Substitutions in a minibinder against an anti-sigma factor antagonist

The target is an anti-sigma factor antagonist from Amycolatopsis.

Target sequence: MYAQIEPIGGYSVATALSSSSASLNVSLSRPAQGAIVVHVAGEVDAATAPDLAAALGPIWSSRPARVVLDLSGVSFLGTAGLSELLFAAERAELEQVTLRLVGPHCVRRALRAAGLTDRLPLSADLGEALER

Starting binder sequence: GPERRLERMERRRRYFRRFPDVLGPFERELFAAESNEEILEIADRIVEANPDSPEARRLRRLLRRAAREYPGKPQEAVDGFYGSLFEMLLRWD

Structure prediction before any mutation:
């Protein structure tokens, strides 16, 4: 049995471990001092939202200057995902962290449906999210 | 101060979790619904799948209200349902 199953930080292993039709991958990058980008790919629903919450929790206590939630790889965002985004925005405000979001059409649709576009505005792209 | 604000946020977060567990299996269907009849059938199935859940009954009530407010307009009804749901959750304290 090869251990190639282990290496690749939160993408191939996470998919295999979830073993569900609603898999989610969450990974972090630190493109600059004080900035964290959280890359989210897949579906954020009741089964996967806890994985997103677990990835975000430690970030708030480290108090970065900026967090970007890069939702560009998200293919579905349900109520559980929307709730976690709301909580993230509230937590960022409490911790005085600048929070920015990037997301595709399905994320924009979900935010509009829930009436949350003013609370959770999307940046046009990752570059804008990192700079403004 | 900040400790009380965090405590209130965590209580609301716990309340928020009660609804996605019930609604989640049906959300893709709701976004794909092509008629208000389909929305109402989904609302009944939410309760049938969760017969002892007050959250399921609340969700059915919100879906029925949305279908009545937007007759013949399933996309608007689903959007209205989500708007009402999140308005309710955000006002919870």
């Amino acid at each position: 049995m090869y251990a190639q199953i282990e290496p690749i930080g939160g993408y191939s292993v996470a998919t295999a471990l979830s073993s569900s039709s609603a898999s989610l991958n969450v990974s972090l990058s630190r493109p600059a001092q004080g900035a964290i980008v959280v890359h989210v790919a897949g579906e954020v629903d009741a089964a996967t939202a806890p994985d997103l919450a677990a990835a975000l929790g430690p970030i708030w206590s480290s108090r970065p200057a900026r967090v970007v939630l890069d939702l560009s790889g998200v293919s579905f965002l349900g109520t559980a995902g929307l709730s976690e985004l709301l909580f993230a925005a509230e937590r960022a405000e409490l911790e005085q962290v600048t929070l920015r979001l990037v997301g595709p059409h399905c994320v924009r649709r979900a935010l509009r449906a829930a009436g949350l576009t003013d609370r959770l505005p999307l940046s046009a792209d990752l570059g804008e999210a990192l700079e403004r | 101060g900040p400790e009380r604000r965090l405590e209130r946020m965590e209580r609301r977060r716990r309340y928020f979790r009660r609804f996605p567990d019930v609604l989640g299996p049906f959300e893709r269907e709701l976004f794909a619904a092509e008629s208000n009849e389909e929305i109402l059938e989904i609302a009944d199935r939410i309760v049938e799948a969760n017969p002892d859940s007050p959250e399921a009954r609340r969700l059915r009530r919100l879906l029925r209200r949305a279908a009545r407010e937007y007759p013949g307009k399933p996309q608007e009804a689903v959007d209205g349902f989500y708007g009402s749901l999140f308005e309710m959750l955000l006002r919870w304290d």

All structures and binding effects described here are computed predictions, not measurements.

The first trial is E27Q/D79Q. Binder Glu27, in helix 1, packs against target Gly78 and Thr79 and hydrogen-bonds to the threonine, while binder Asp79, in helix 4, pairs with target Arg109. With both substitutions applied, binding is predicted to be reduced. Gln27 still forms hydrogen bonds, but the Arg109 salt bridge disappears, as do those from binder Arg28 to target Glu43 and Asp45. The lost charge pairs may contribute, and the starting design remains the parent sequence.

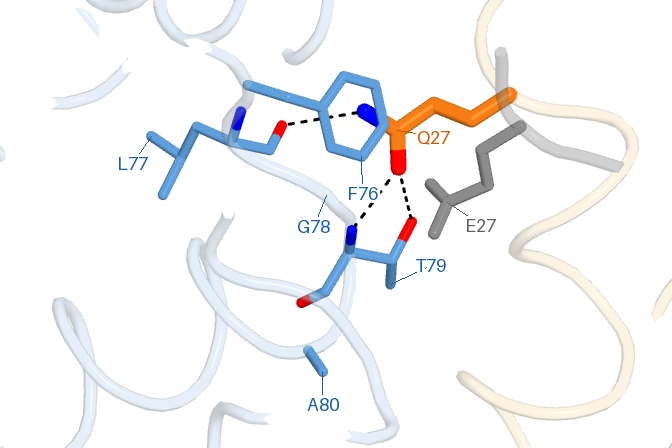
E27Q near target Leu77, Gly78 and Thr79, with the old side chain gray, the new one orange and target residues blue. These views use one predicted model apiece and draw its polar contacts as dashes; the description keeps to bonds found in a majority of the models.

Next comes P20T/D79S. Binder Pro20, in helix 1, rests on target Thr79 and Ala80, and Asp79 has its salt bridge to target Arg109. The prediction is that this pair enhances binding, so it becomes the parent sequence. Thr20 keeps the proline's partners, Ser79 gives up the salt bridge, and binder Leu23 and Tyr82 now reach target Thr79. Removing a proline may let the helix settle, though neither substitution is tested alone.

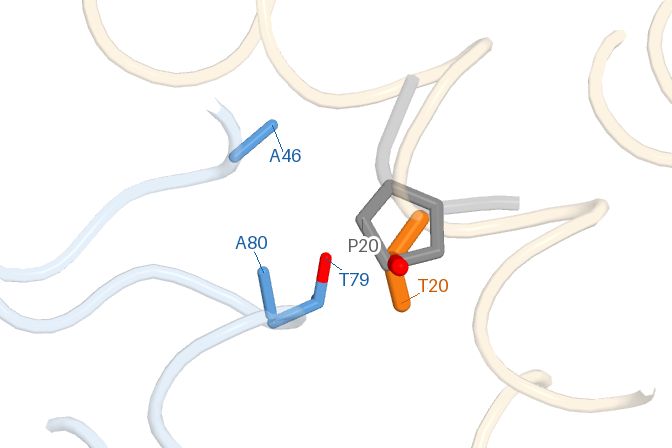
P20T beside target Ala46, Thr79 and Ala80.

T20V/F31V alters binder Thr20, over target Thr79 and Ala80, and Phe31, which lies against target Phe76 from helix 1. Predicted binding comes out about equal to that of the parent sequence, which is kept. Val20 adds a contact with target Ala46, while Val31 only grazes Phe76. Neither the threonine hydroxyl nor the aromatic ring seems essential.

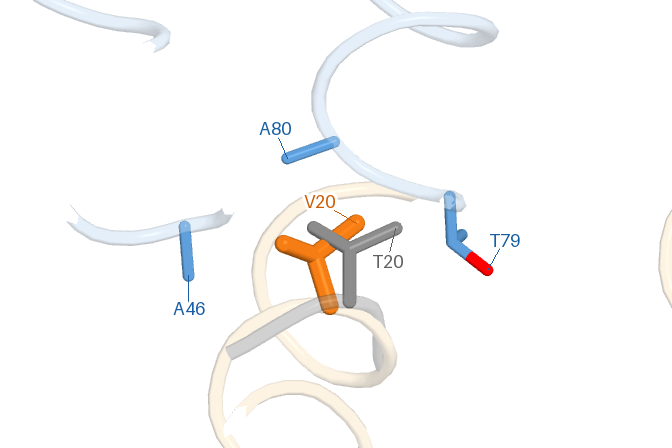
T20V with target Ala46, Thr79 and Ala80.

In S79V/G83W, both positions face target Ala113 from helix 4: Ser79 brushes it, and Gly83 makes a backbone hydrogen bond to it. Binding is presumably maintained, and the parent sequence stays. Val79 packs on Ala113, and Trp83 keeps the backbone bond while reaching target Gly115. A bond between backbones can evidently survive a much larger side chain.

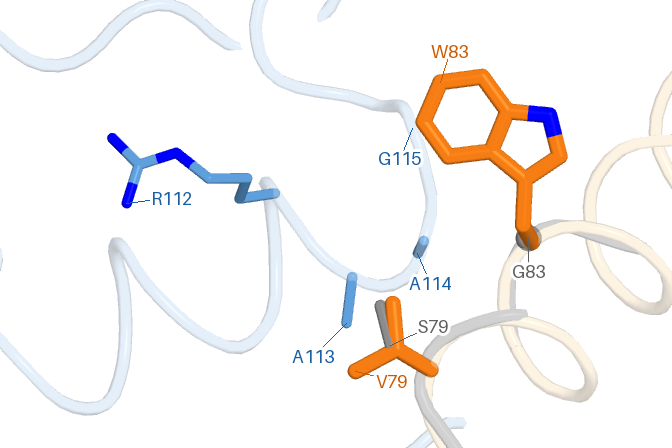
S79V/G83W along target Arg112 to Gly115.

R5E/R28N removes arginines from helix 1. Binder Arg5 pairs with target Glu93, and Arg28 pairs with target Glu43 and Asp45 while leaning on Phe76. The predicted effect is reduced binding, so the pair is dropped. All these salt bridges vanish, and Asn28 hardly reaches Phe76. Acidic patches probably prefer a long, positive side chain to a short amide or another acid.

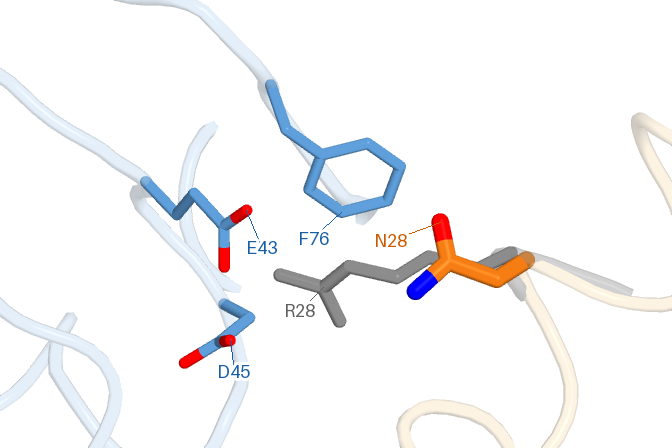
R28N opposite target Glu43, Asp45 and Phe76.

With R13V/F31I, the residues replaced are binder Arg13, which pairs with target Glu84 and packs on Phe87 from helix 1, and Phe31, on target Phe76. Modelled binding comes out level with the parent sequence, which stands. Val13 and Ile31 retain the aromatic neighbors, suggesting that the lost salt bridge from position 13 is dispensable.

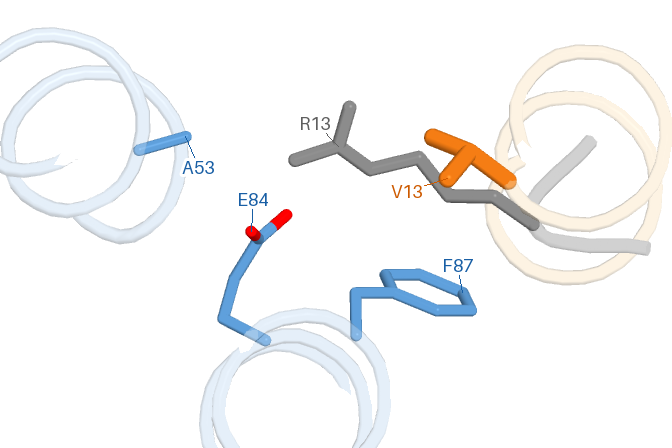
R13V near target Glu84 and Phe87.

M9F/T20F introduces aromatic rings into helix 1. Binder Met9 lies among target Phe87, Glu90 and Arg91, and Thr20 covers target Thr79 and Ala80. Binding is predicted to be greatly reduced, and both are discarded. Phe9 trades Phe87 and Arg91 for target Leu94, Phe20 extends to target Ser83, and binder Leu23 loses target Thr79. One or both rings may be too bulky for the helix to lie as before.

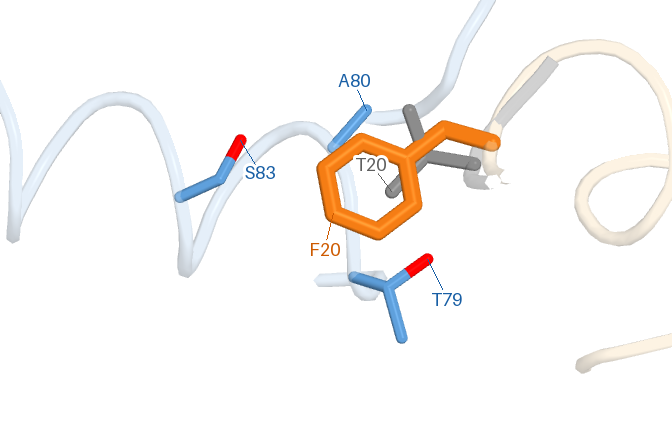
T20F against target Thr79, Ala80 and Ser83.

F31N/R65E changes binder Phe31, on target Phe76, and Arg65, which sits in helix 3 without steady target contact. The pair is predicted to enhance binding and becomes the parent sequence. Asn31 scarcely meets Phe76 and Glu65 also has no steady partner, so the contacts do not explain the gain.

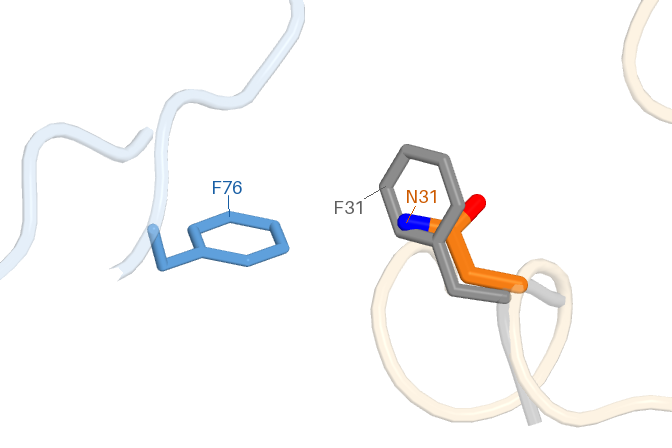
F31N beside target Phe76.

T20N/S79D replaces binder Thr20, on target Thr79 and Ala80, and Ser79, at the edge of target Ala113. Predicted binding comes out about the same, leaving the parent sequence in place. Asn20 hydrogen-bonds to target Thr79 and Ser83, and Asp79 restores the bridge to target Arg109. Binder Arg5 loses its salt bridge, however, and Met9 and Glu10 leave target Phe87, so gains and losses may cancel.

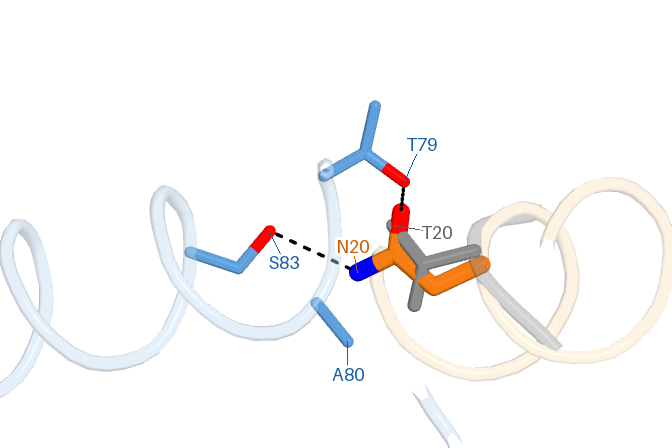
T20N with target Thr79, Ala80 and Ser83.

In R17F/E27D, binder Arg17 in helix 1 starts out paired with target Glu84, and Glu27 is nestled against target Gly78 and Thr79. With these applied, binding is presumably reduced, and neither is kept. Phe17 finds no steady partner, while the shorter Asp27 keeps the hydrogen bonds but loses Gly78. Either the missing charge pair or the shorter reach could be responsible.

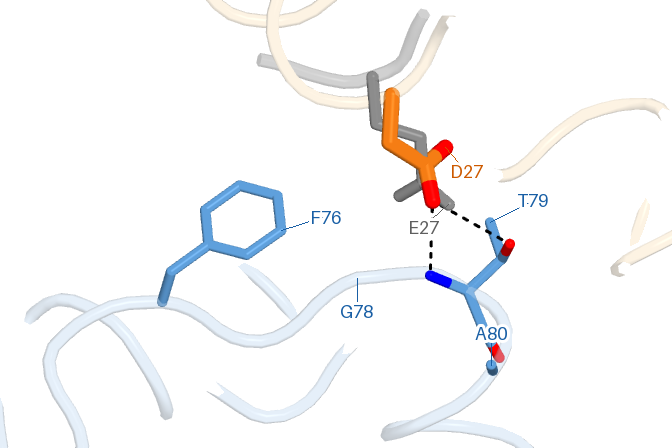
E27D near target Gly78 and Thr79.

P2Y/E10I concerns the start of helix 1, where binder Pro2 grazes target Leu94 and Glu10 lies on target Phe87. The prediction is no real change in binding, so the parent sequence stays. Tyr2 packs on Leu94 and hydrogen-bonds to target Glu95, and Ile10 keeps Phe87. Contacts at an exposed helix end may be worth little.

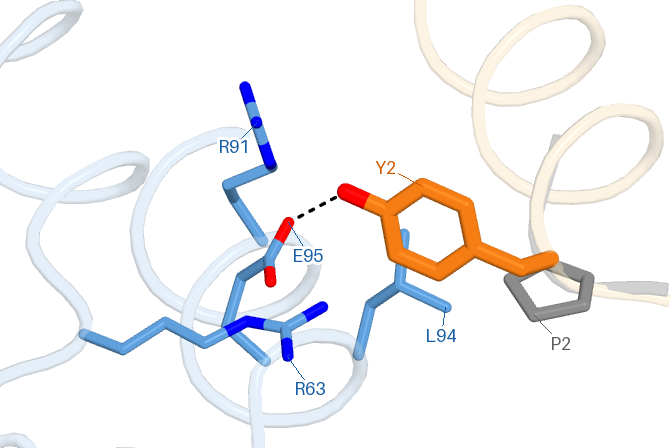
P2Y beside target Leu94 and Glu95.

R13T/F16Y alters binder Arg13, on target Glu84 and Phe87, and Phe16, a helical turn later, on target Ser83. Computed binding comes out close to that of the parent sequence, which is retained. Thr13 makes only glancing contact, and Tyr16 sits on Ser83 as before. Position 13 again looks permissive.

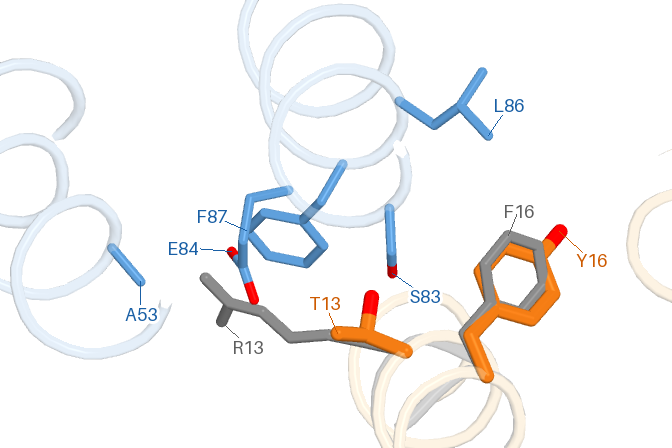
R13T/F16Y facing target Ser83, Glu84 and Phe87.

M9I/Y82I replaces binder Met9, among target Phe87, Glu90 and Arg91, and Tyr82, which spans target Thr79 and Ala113 from helix 4. Binding is presumably maintained, and the pair is not adopted. Ile9 loses Arg91 but holds Phe87 and Glu90, and Ile82 exchanges Thr79 for target Ala114. Branched hydrocarbon seems an adequate substitute at both sites.

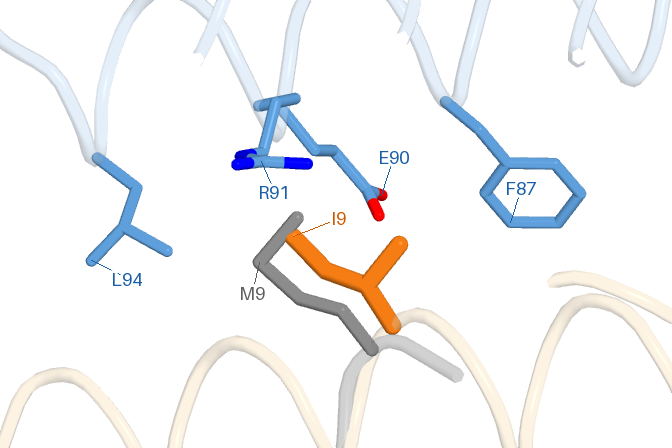
M9I among target Phe87, Glu90 and Arg91.

D21E/R28K conserves charge in helix 1. Binder Asp21 skims target Ala46, and Arg28 engages target Glu43, Asp45 and Phe76. The predicted effect on binding is negligible, and the parent sequence stands. Glu21 remains peripheral, while Lys28 keeps Glu43 and Phe76 but not Asp45. Set beside the asparagine variant, this suggests that length and positive charge matter more than arginine itself.

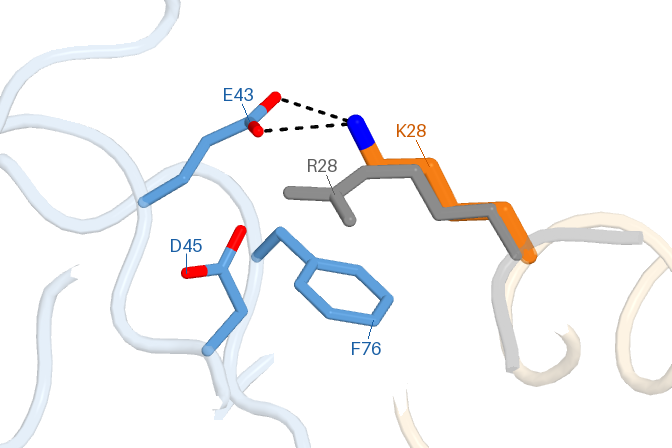
R28K opposite target Glu43, Asp45 and Phe76.

M9I/D93R revisits binder Met9, on target Phe87, Glu90 and Arg91, and reverses the charge of the binder's terminal Asp93, which has no steady partner. Predicted binding comes out about equal, so nothing is carried forward. Ile9 again holds Phe87 and Glu90, and Arg93 stays unengaged. Binder Arg5 loses target Glu93, apparently at little cost.

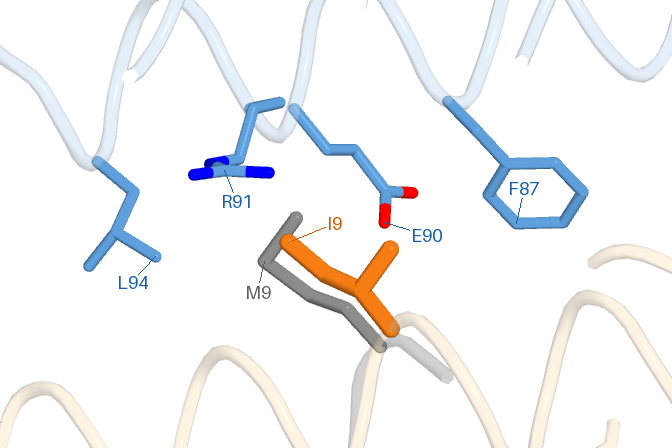
M9I near target Phe87, Glu90 and Arg91.

P2H/R13A changes binder Pro2, at the fringe of target Leu94, and Arg13, on target Glu84 and Phe87. With both applied, binding is presumably maintained, and the parent sequence is kept. His2 hydrogen-bonds to target Glu95 as tyrosine did, and even Ala13 touches Phe87. Binder Arg17, which also pairs with Glu84, may make Arg13 redundant.

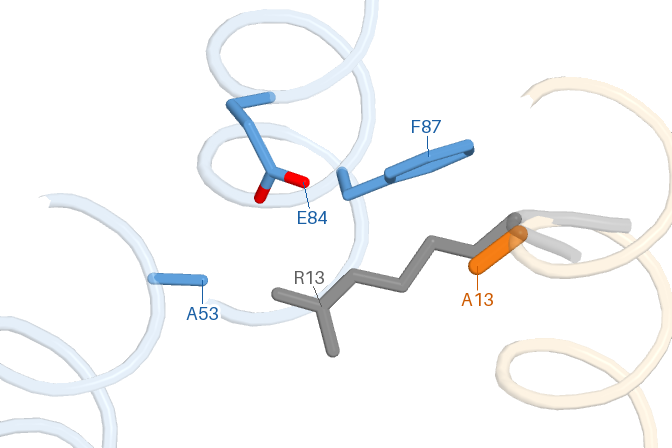
R13A near target Glu84 and Phe87.

R5W/E27A replaces binder Arg5, on target Glu93 and Leu94, and Glu27, on target Gly78 and Thr79. The prediction is a large drop in binding, and both are rejected. Trp5 packs on target Arg91 and Leu94 without a salt bridge, and Ala27 loses all hydrogen bonding to Thr79. Since other variants lose the Arg5 bridge with little effect, Glu27 is the likelier cause, although the bulky tryptophan may contribute.

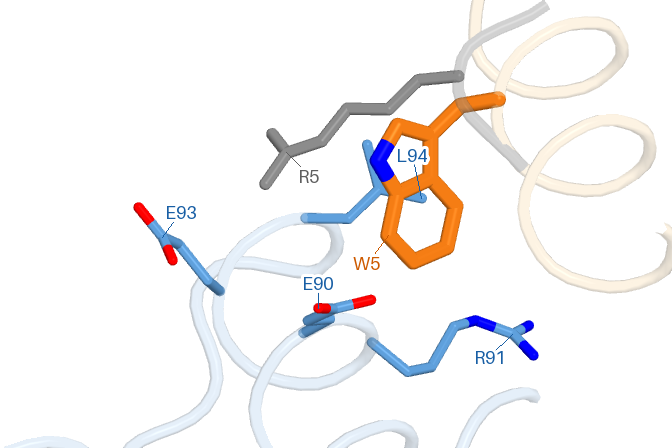
R5W among target Arg91, Glu93 and Leu94.

D21N/Y82H alters binder Asp21, just touching target Ala46, and Tyr82, on target Thr79 and Ala113. Modelled binding comes out about equal to that of the parent sequence, which stays. Asn21 remains marginal and His82 keeps only Ala113, but binder Leu85 now meets Thr79, perhaps compensating.

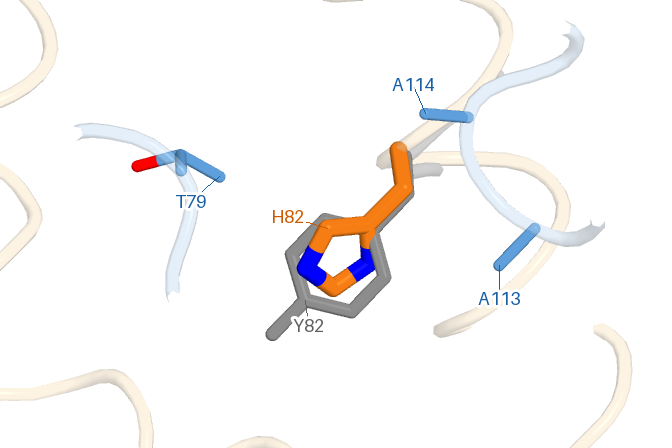
Y82H with target Thr79, Ala113 and Ala114.

The best design overall carries P20T/D79S/F31N/R65E. It is predicted to bind far better than the starting design, with a confidently modelled interface.

Final binder sequence: GPERRLERMERRRRYFRRFTDVLGPFERELNAAESNEEILEIADRIVEANPDSPEARRLRRLLREAAREYPGKPQEAVSGFYGSLFEMLLRWD

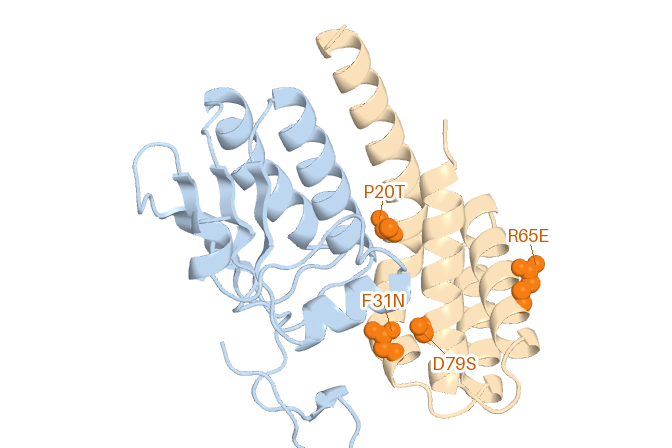
The final complex, with the target pale blue, the binder pale orange and side chains that differ from the start as orange spheres.

The predictions favor a binder that surrounds target Thr79. Glutamate at binder position 27 supplies hydrogen bonds there, and every trial that replaces it fares worse, though always alongside another substitution. Position 20 suits a compact residue such as threonine, valine or asparagine. Position 28 appears to need arginine or lysine for the acidic patch at target Glu43 and Asp45, and position 9 suits methionine or isoleucine against target Phe87. Arg5 and Arg17 are worth keeping opposite target Glu93 and Glu84.

From helix 4, the models place Tyr82 and the backbone of position 83 on target Ala113, and the untested Phe86 against a hydrophobic patch that includes target Leu82, Leu86 and Leu116. Binder positions 2, 13, 21 and 31 look tolerant. The predictions argue against shortening or neutralizing Glu27, removing the positive charges at 5 and 28 together, and placing bulky rings at both 9 and 20.